The binder covers a surface made of two helices near the start of the target chain, the loops around them and the edge of a strand. The target is a SnoaL-like domain-containing protein from Streptosporangiales, and the binder is a nanobody.

Target sequence: MATPREIVLAYYDAVDAGDNEALLAMFHPKAVYRRGGYPPIEGADQLRHFYENVRIIAHGSHTVHSAVWQDEHVAARGSFTGVSRDDKDLSAEWADFFVFEDGLIQERTTYFFAPGV

Starting nanobody: QVQLVESGGGLVQPGGSLRLSCAASGFTISDAIMGWYRQAPGKQRELVARFIDEKRTYYADSVKGRFTISGDNAKNTVYLQMNSLKPEDTAVYYCNANVLSSGYKYYATSYWGQGTQVTVSS

Residues are numbered sequentially along each chain, without an antibody numbering scheme. All structures and mutation effects here are inferred from computer predictions, not measured.

## Position 102

Given threonine in place of Ser102 in CDR3, the binder is predicted to bind worse. The serine has no steady target contact, yet one added methyl group leaves the complex without a reliable pose. The contacts don't explain why.

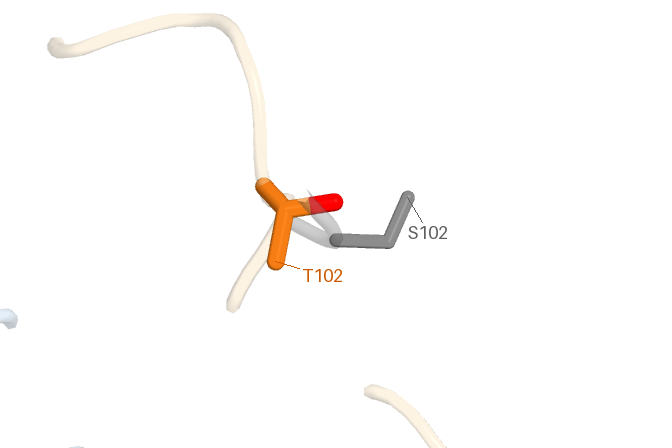
Threonine in place of Ser102, with no target residue close enough to draw; close-ups show old side chains gray, new ones orange and target residues blue. The close-ups each come from a single predicted structure, whose polar contacts are dashed; the text goes by what most predictions agree on, which may be fewer bonds.

## Position 106

Arginine in place of Tyr106 in CDR3 has a neutral predicted influence on binding. The tyrosine lies against target Glu6 and Leu9, whereas the arginine makes a backbone hydrogen bond with target Asp13. That may offset the lost packing and some lost CDR2 contacts. The starting design stays.

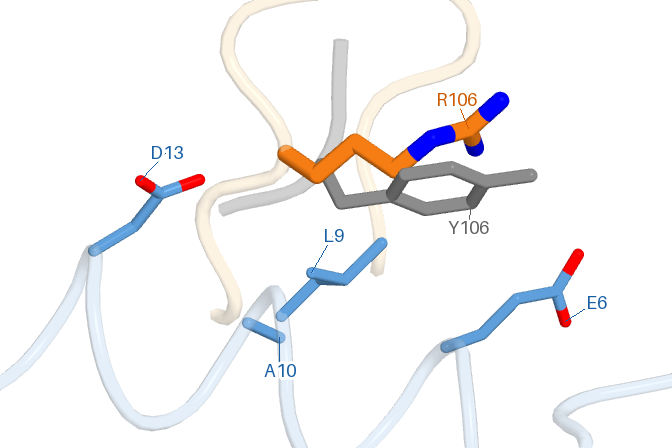
Arginine in place of Tyr106, near target Glu6, Leu9 and Asp13.

## Position 56

With glutamate in place of Arg56 in CDR2, we'd expect weaker binding than the running best's. The arginine hydrogen-bonds to the backbone of target Ala2 and rests on target Asp102 and Gly103. The variant has no dependable pose, plausibly because glutamate cannot donate that bond and brings negative charge near an aspartate.

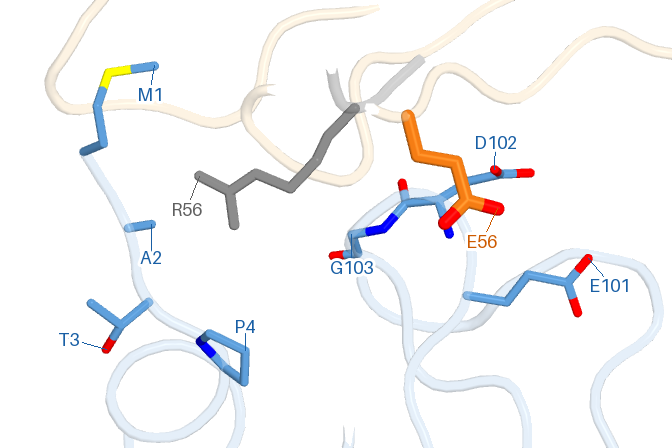
Glutamate in place of Arg56, overlaid on the earlier pose near target Ala2, Asp102 and Gly103.

## Positions 53, 100, 106 and 107

Given valine in place of Asp53 in CDR2, plus alanine for Leu100, aspartate for Tyr106 and valine for Tyr107 in CDR3, the binder is expected to bind worse. The originals touch target Met1, Ala2, Glu6, Leu9 and Asp13, and the variant cannot be placed with confidence. Smaller side chains and added acid beside an acidic helix are both suspects.

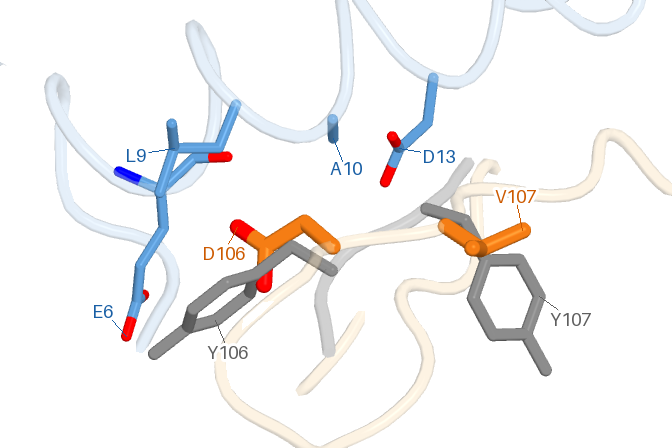
Aspartate in place of Tyr106 and valine in place of Tyr107, overlaid on the earlier pose near target Glu6, Leu9 and Asp13.

## Positions 58, 98, 100 and 110

Glutamine in place of Tyr58 in CDR2, with phenylalanine for both Asn98 and Leu100 and valine for Ser110 in CDR3, is predicted to disfavor binding. No convincing pose emerges. Removing the ring that covers target His28 and Pro29 could matter, as could crowding near target Ala22, but the mutations can't be separated.

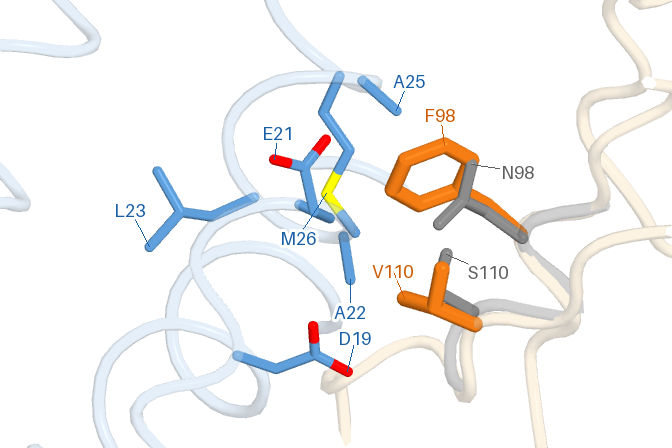
Valine in place of Ser110 and phenylalanine in place of Asn98, overlaid on the earlier pose near target Glu21, Ala22 and Ala25.

## Positions 52 and 98

With aspartate in place of both Ile52 in CDR2 and Asn98 in CDR3, we'd expect weaker binding. Ile52 sits on target Gly103, and Asn98 brushes target Glu21, Ala22 and Ala25. The pose becomes uncertain, perhaps because both new charges land near target acids.

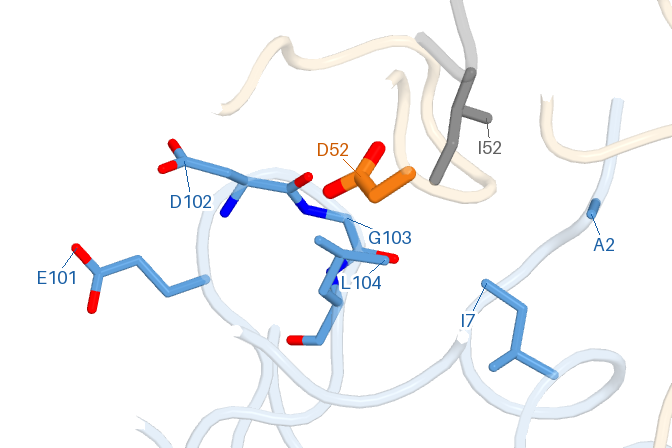
Aspartate in place of Ile52, overlaid on the earlier pose near target Asp102, Gly103 and Leu104.

## Positions 52 and 107

Given leucine in place of Ile52 and arginine in place of Tyr107, the binder is predicted to bind better. Leucine keeps the contact with target Gly103 and adds Met1. Arginine loses the tyrosine's backbone hydrogen bond but still lies against target Asp13, now offering a complementary charge. Either could be responsible, and the pair becomes the running best.

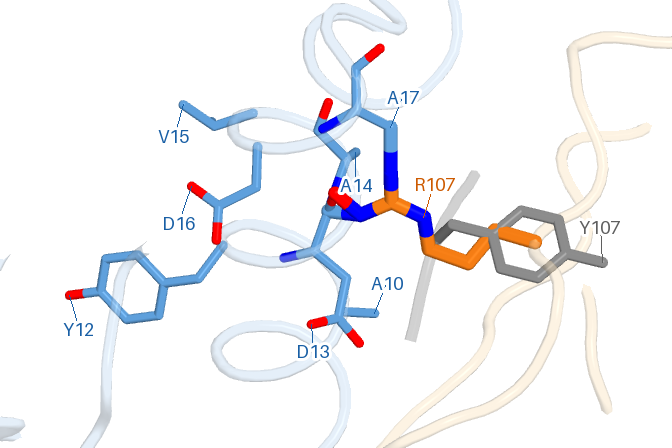
Arginine in place of Tyr107 near target Asp13, with the old binder overlaid on the new pose.

## Position 100

Phenylalanine in place of Leu100 disfavors binding in the prediction. The leucine only grazes target Ala2, Ile7, Ala10 and Met26, a hydrophobic patch that looks suited to a ring. Yet the variant has no trustworthy pose, so the surrounding loop may not accommodate one as it stands.

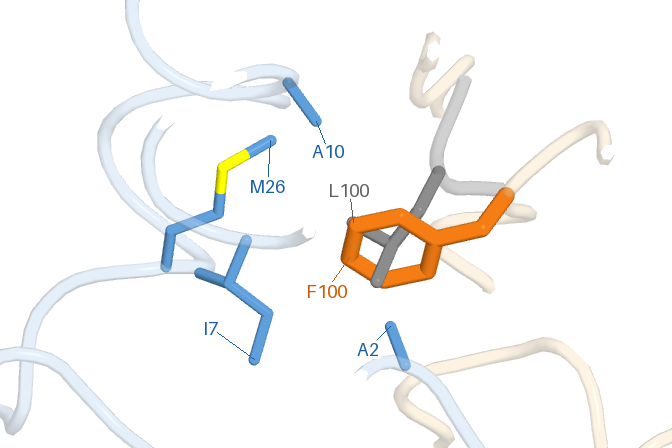
Phenylalanine in place of Leu100, near target Ala2, Ile7, Ala10 and Met26.

## Position 102 again

With threonine in place of Ser102, we'd now expect binding on par with the running best's. Threonine just reaches target Glu6, which serine does not, while binder Leu52 loses target Met1. The mutation isn't kept, but its effect evidently depends on the rest of the binder.

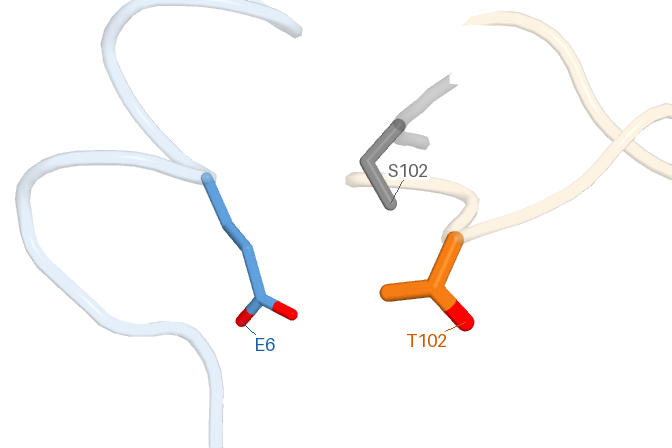
Threonine in place of Ser102 near target Glu6, with the old binder overlaid on the new pose.

## Positions 30 and 52

Given leucine in place of Ser30 in CDR1 and tryptophan in place of Leu52, the binder is expected to bind far worse. Ser30 skims target Met1 and Ala2, while Leu52 rests on Met1 and Gly103. No reliable pose remains, and the added bulk at either position may be too much.

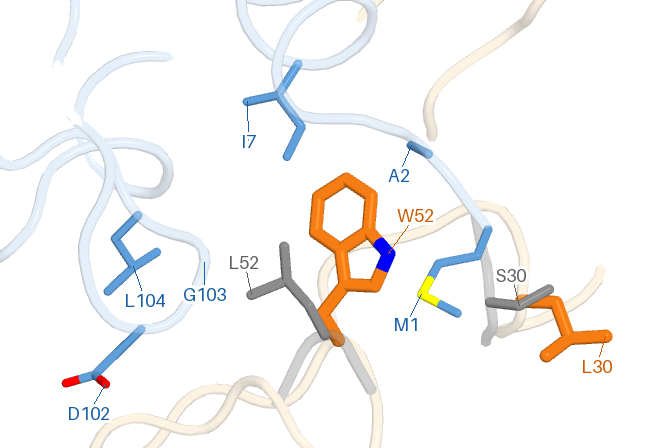
Tryptophan in place of Leu52 and leucine in place of Ser30, near target Met1, Ala2 and Gly103.

## Position 110

Phenylalanine in place of Ser110 has a neutral predicted influence on binding. The serine touches target Glu21, and the ring extends over Ala22 and Ala25 too. Binder Asn98 gains a hydrogen bond to Ala22's backbone, while Leu52 loses target Met1. The broader contact brings no clear advantage, and the running best stands.

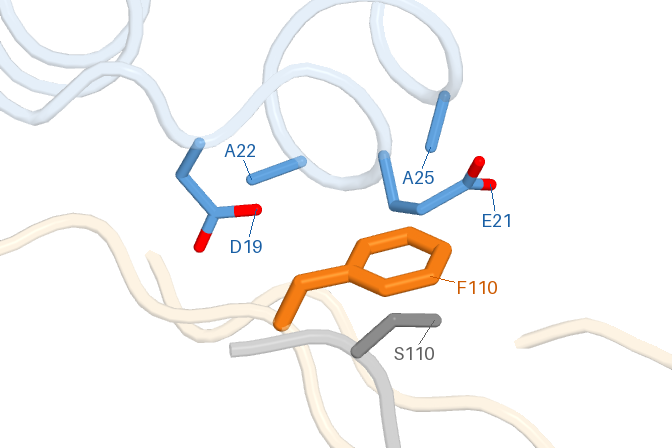
Phenylalanine in place of Ser110, near target Glu21, Ala22 and Ala25.

## Positions 100, 102, 106 and 110

With phenylalanine in place of both Leu100 and Ser110, threonine in place of Ser102 and proline in place of Tyr106, we'd expect stronger binding than the running best's.

Phe100 now settles onto target Ala2, Ile7, Ala10 and Met26, and Thr102 meets Ala2 and Glu6. Pro106 lies on target Glu6 and Leu9, where the tyrosine no longer had a steady hold. Phe110 again covers the second helix, though some CDR2 contacts fade.

Three of these mutations were neutral or unfavorable alone. Proline's rigid backbone may shape the loop to suit them, but it is never tested by itself. All four carry forward.

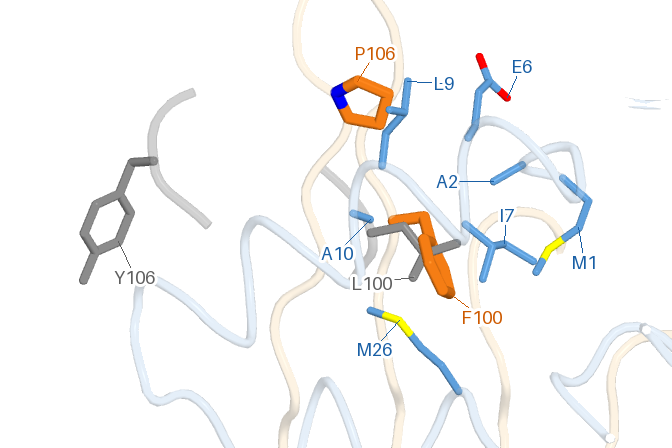
Phenylalanine in place of Leu100 and proline in place of Tyr106, near target Glu6, Ile7, Leu9, Ala10 and Met26.

## Position 101

Given threonine in place of Ser101 in CDR3, the binder is predicted to bind better. Neither residue steadily touches the target, but the binder's own Gly103 gains a backbone hydrogen bond with target Glu6. The branched side chain may help by steadying the loop, and it joins the running best.

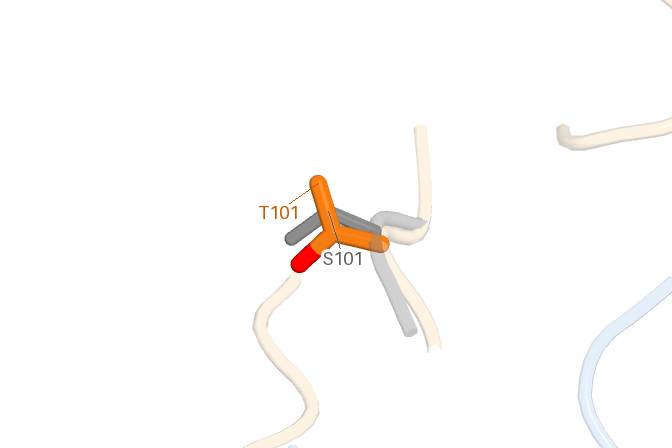
Threonine in place of Ser101, with no target residue close enough to draw.

## Positions 52, 101, 106 and 110

Glycine in place of Leu52, serine in place of both Thr101 and Phe110, and tyrosine in place of Pro106 are together predicted to strongly disfavor binding. The variant has no credible pose. It reverses three adopted CDR3 mutations and removes the side chain touching target Gly103 and Leu104, probably weakening several footholds at once.

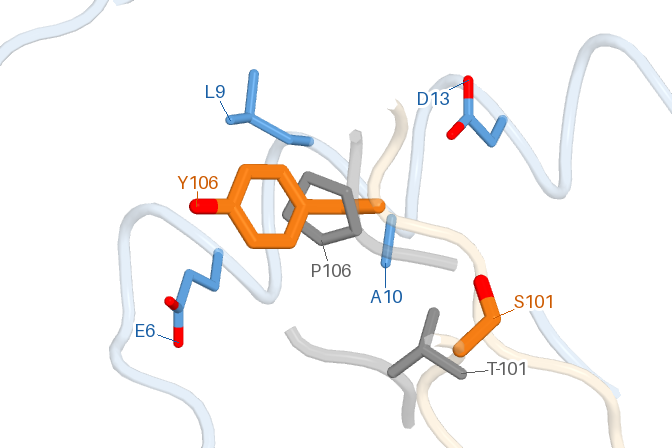
Tyrosine in place of Pro106 and serine in place of Thr101, near target Glu6 and Leu9.

## Positions 52, 58, 103 and 108

With alanine in place of Leu52 and arginine in place of Tyr58, plus arginine for Gly103 and asparagine for Ala108 in CDR3, we'd expect far weaker binding. The pose is again uncertain. CDR2 gives up hydrophobic bulk, the glycine that bonds to target Glu6 acquires a long side chain, and a polar group arrives near target Ala10 and Met26. Any of these could hurt.

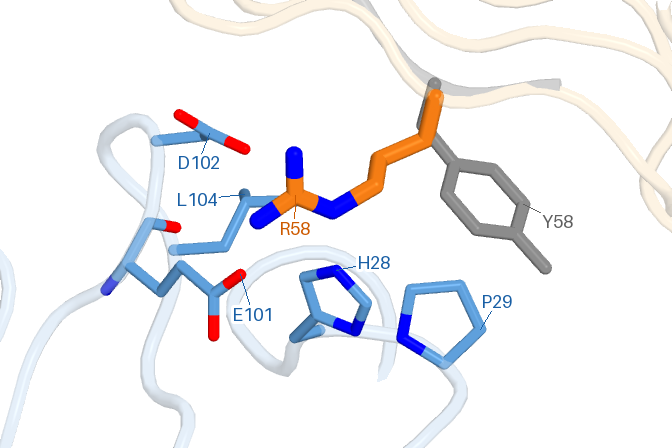
Arginine in place of Tyr58, overlaid on the earlier pose near target His28 and Pro29.

## Position 50

Given threonine in place of Arg50 in CDR2, the binder is expected to bind better. Arginine hydrogen-bonds to the backbone of target Ala25 and Phe27, while threonine merely brushes Leu104. Binder Ile33 and Leu52 also lose some packing, but framework Asp61 regains a salt bridge with target Lys30 seen in the starting design. Perhaps burying the arginine costs more than its bonds repay. This is the new running best.

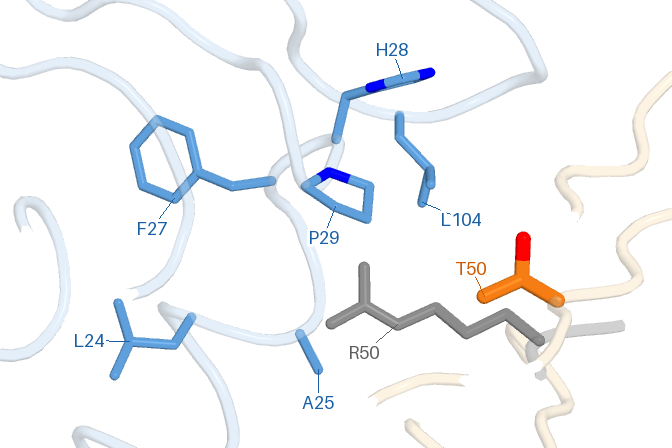
Threonine in place of Arg50, near target Ala25, Phe27 and Leu104.

## Positions 33, 52, 106 and 110

Serine in place of Ile33 in CDR1, with phenylalanine for Leu52, isoleucine for Pro106 and leucine for Phe110, has a neutral predicted influence. Position 33 lets go of target Leu104 and position 110 of Ala25. Phe52 adds target Ile7, and Ile106 trades Leu9 for Ala10. Gains and losses seem to cancel, so none is kept, though proline at 106 appears replaceable here.

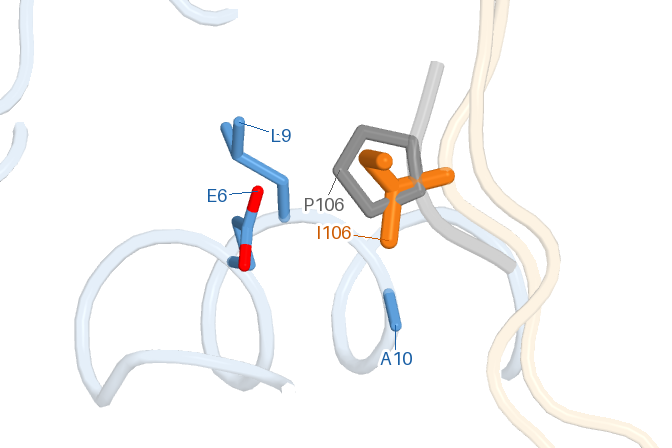
Isoleucine in place of Pro106, near target Glu6, Leu9 and Ala10.

## Position 107

With tryptophan in place of Arg107, we'd expect far weaker binding than the running best's. Arginine forms a salt bridge with target Asp13, whereas the uncharged ring only grazes Ala17. The pose shifts, and binder Pro106 leaves target Glu6 and Leu9, suggesting that the charge pair anchors this stretch of CDR3.

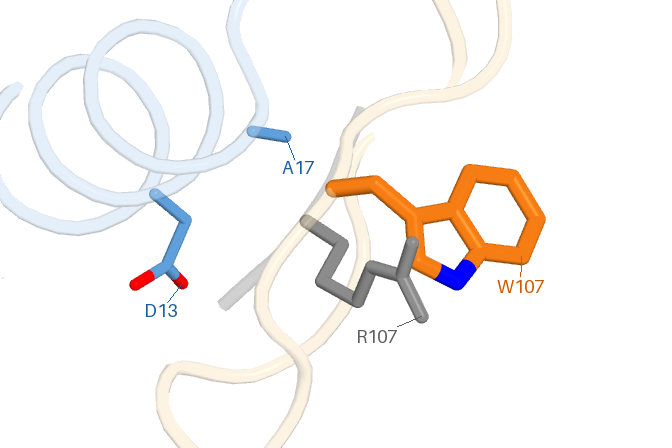
Tryptophan in place of Arg107 near target Asp13 and Ala17, with the old binder overlaid on the new pose.

## What this target wants

The best design overall is the variant that introduced Thr50, which also carries Leu52, Phe100, Thr101, Thr102, Pro106, Arg107 and Phe110. It has a confidently modelled interface and is predicted to bind far better than the start.

Final nanobody: QVQLVESGGGLVQPGGSLRLSCAASGFTISDAIMGWYRQAPGKQRELVATFLDEKRTYYADSVKGRFTISGDNAKNTVYLQMNSLKPEDTAVYYCNANVFTTGYKPRATFYWGQGTQVTVSS

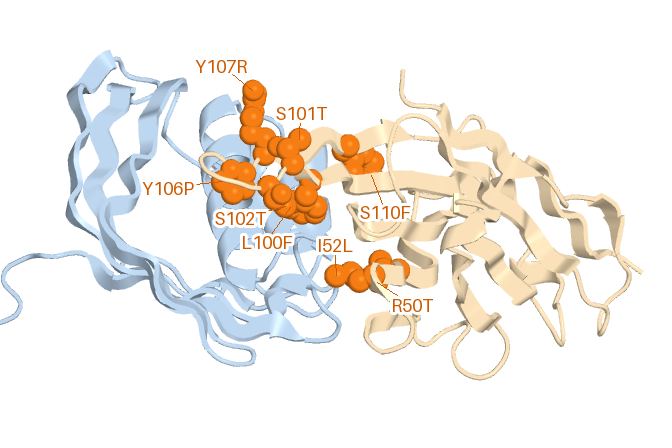
The final complex, with the target pale blue, the binder pale orange and side chains that differ from the start as orange spheres.

The predictions favor a CDR3 that spans both helices, with arginine at 107 facing target Asp13 and hydrophobic side chains at 106 and 110. Phenylalanine at 100 suits the patch around target Ile7 and Met26, but only alongside other loop mutations. Threonine is favored at 101, and the binder's Thr102, Gly103 and Asn98 add packing and backbone hydrogen bonds.

Outside CDR3, they favor threonine over arginine at 50, a hydrophobic residue such as leucine at 52, and arginine at 56 beside target Asp102. Binder Tyr58 and Leu47 cover target Pro29, and Asp61 pairs with target Lys30.

The clearest things to avoid are glutamate at 56 and tryptophan at 107. Aspartate at 52, 98 or 106, tiny side chains or tryptophan at 52, and replacing Tyr58 also accompany weaker predicted binding, though only in combinations that leave the cause uncertain.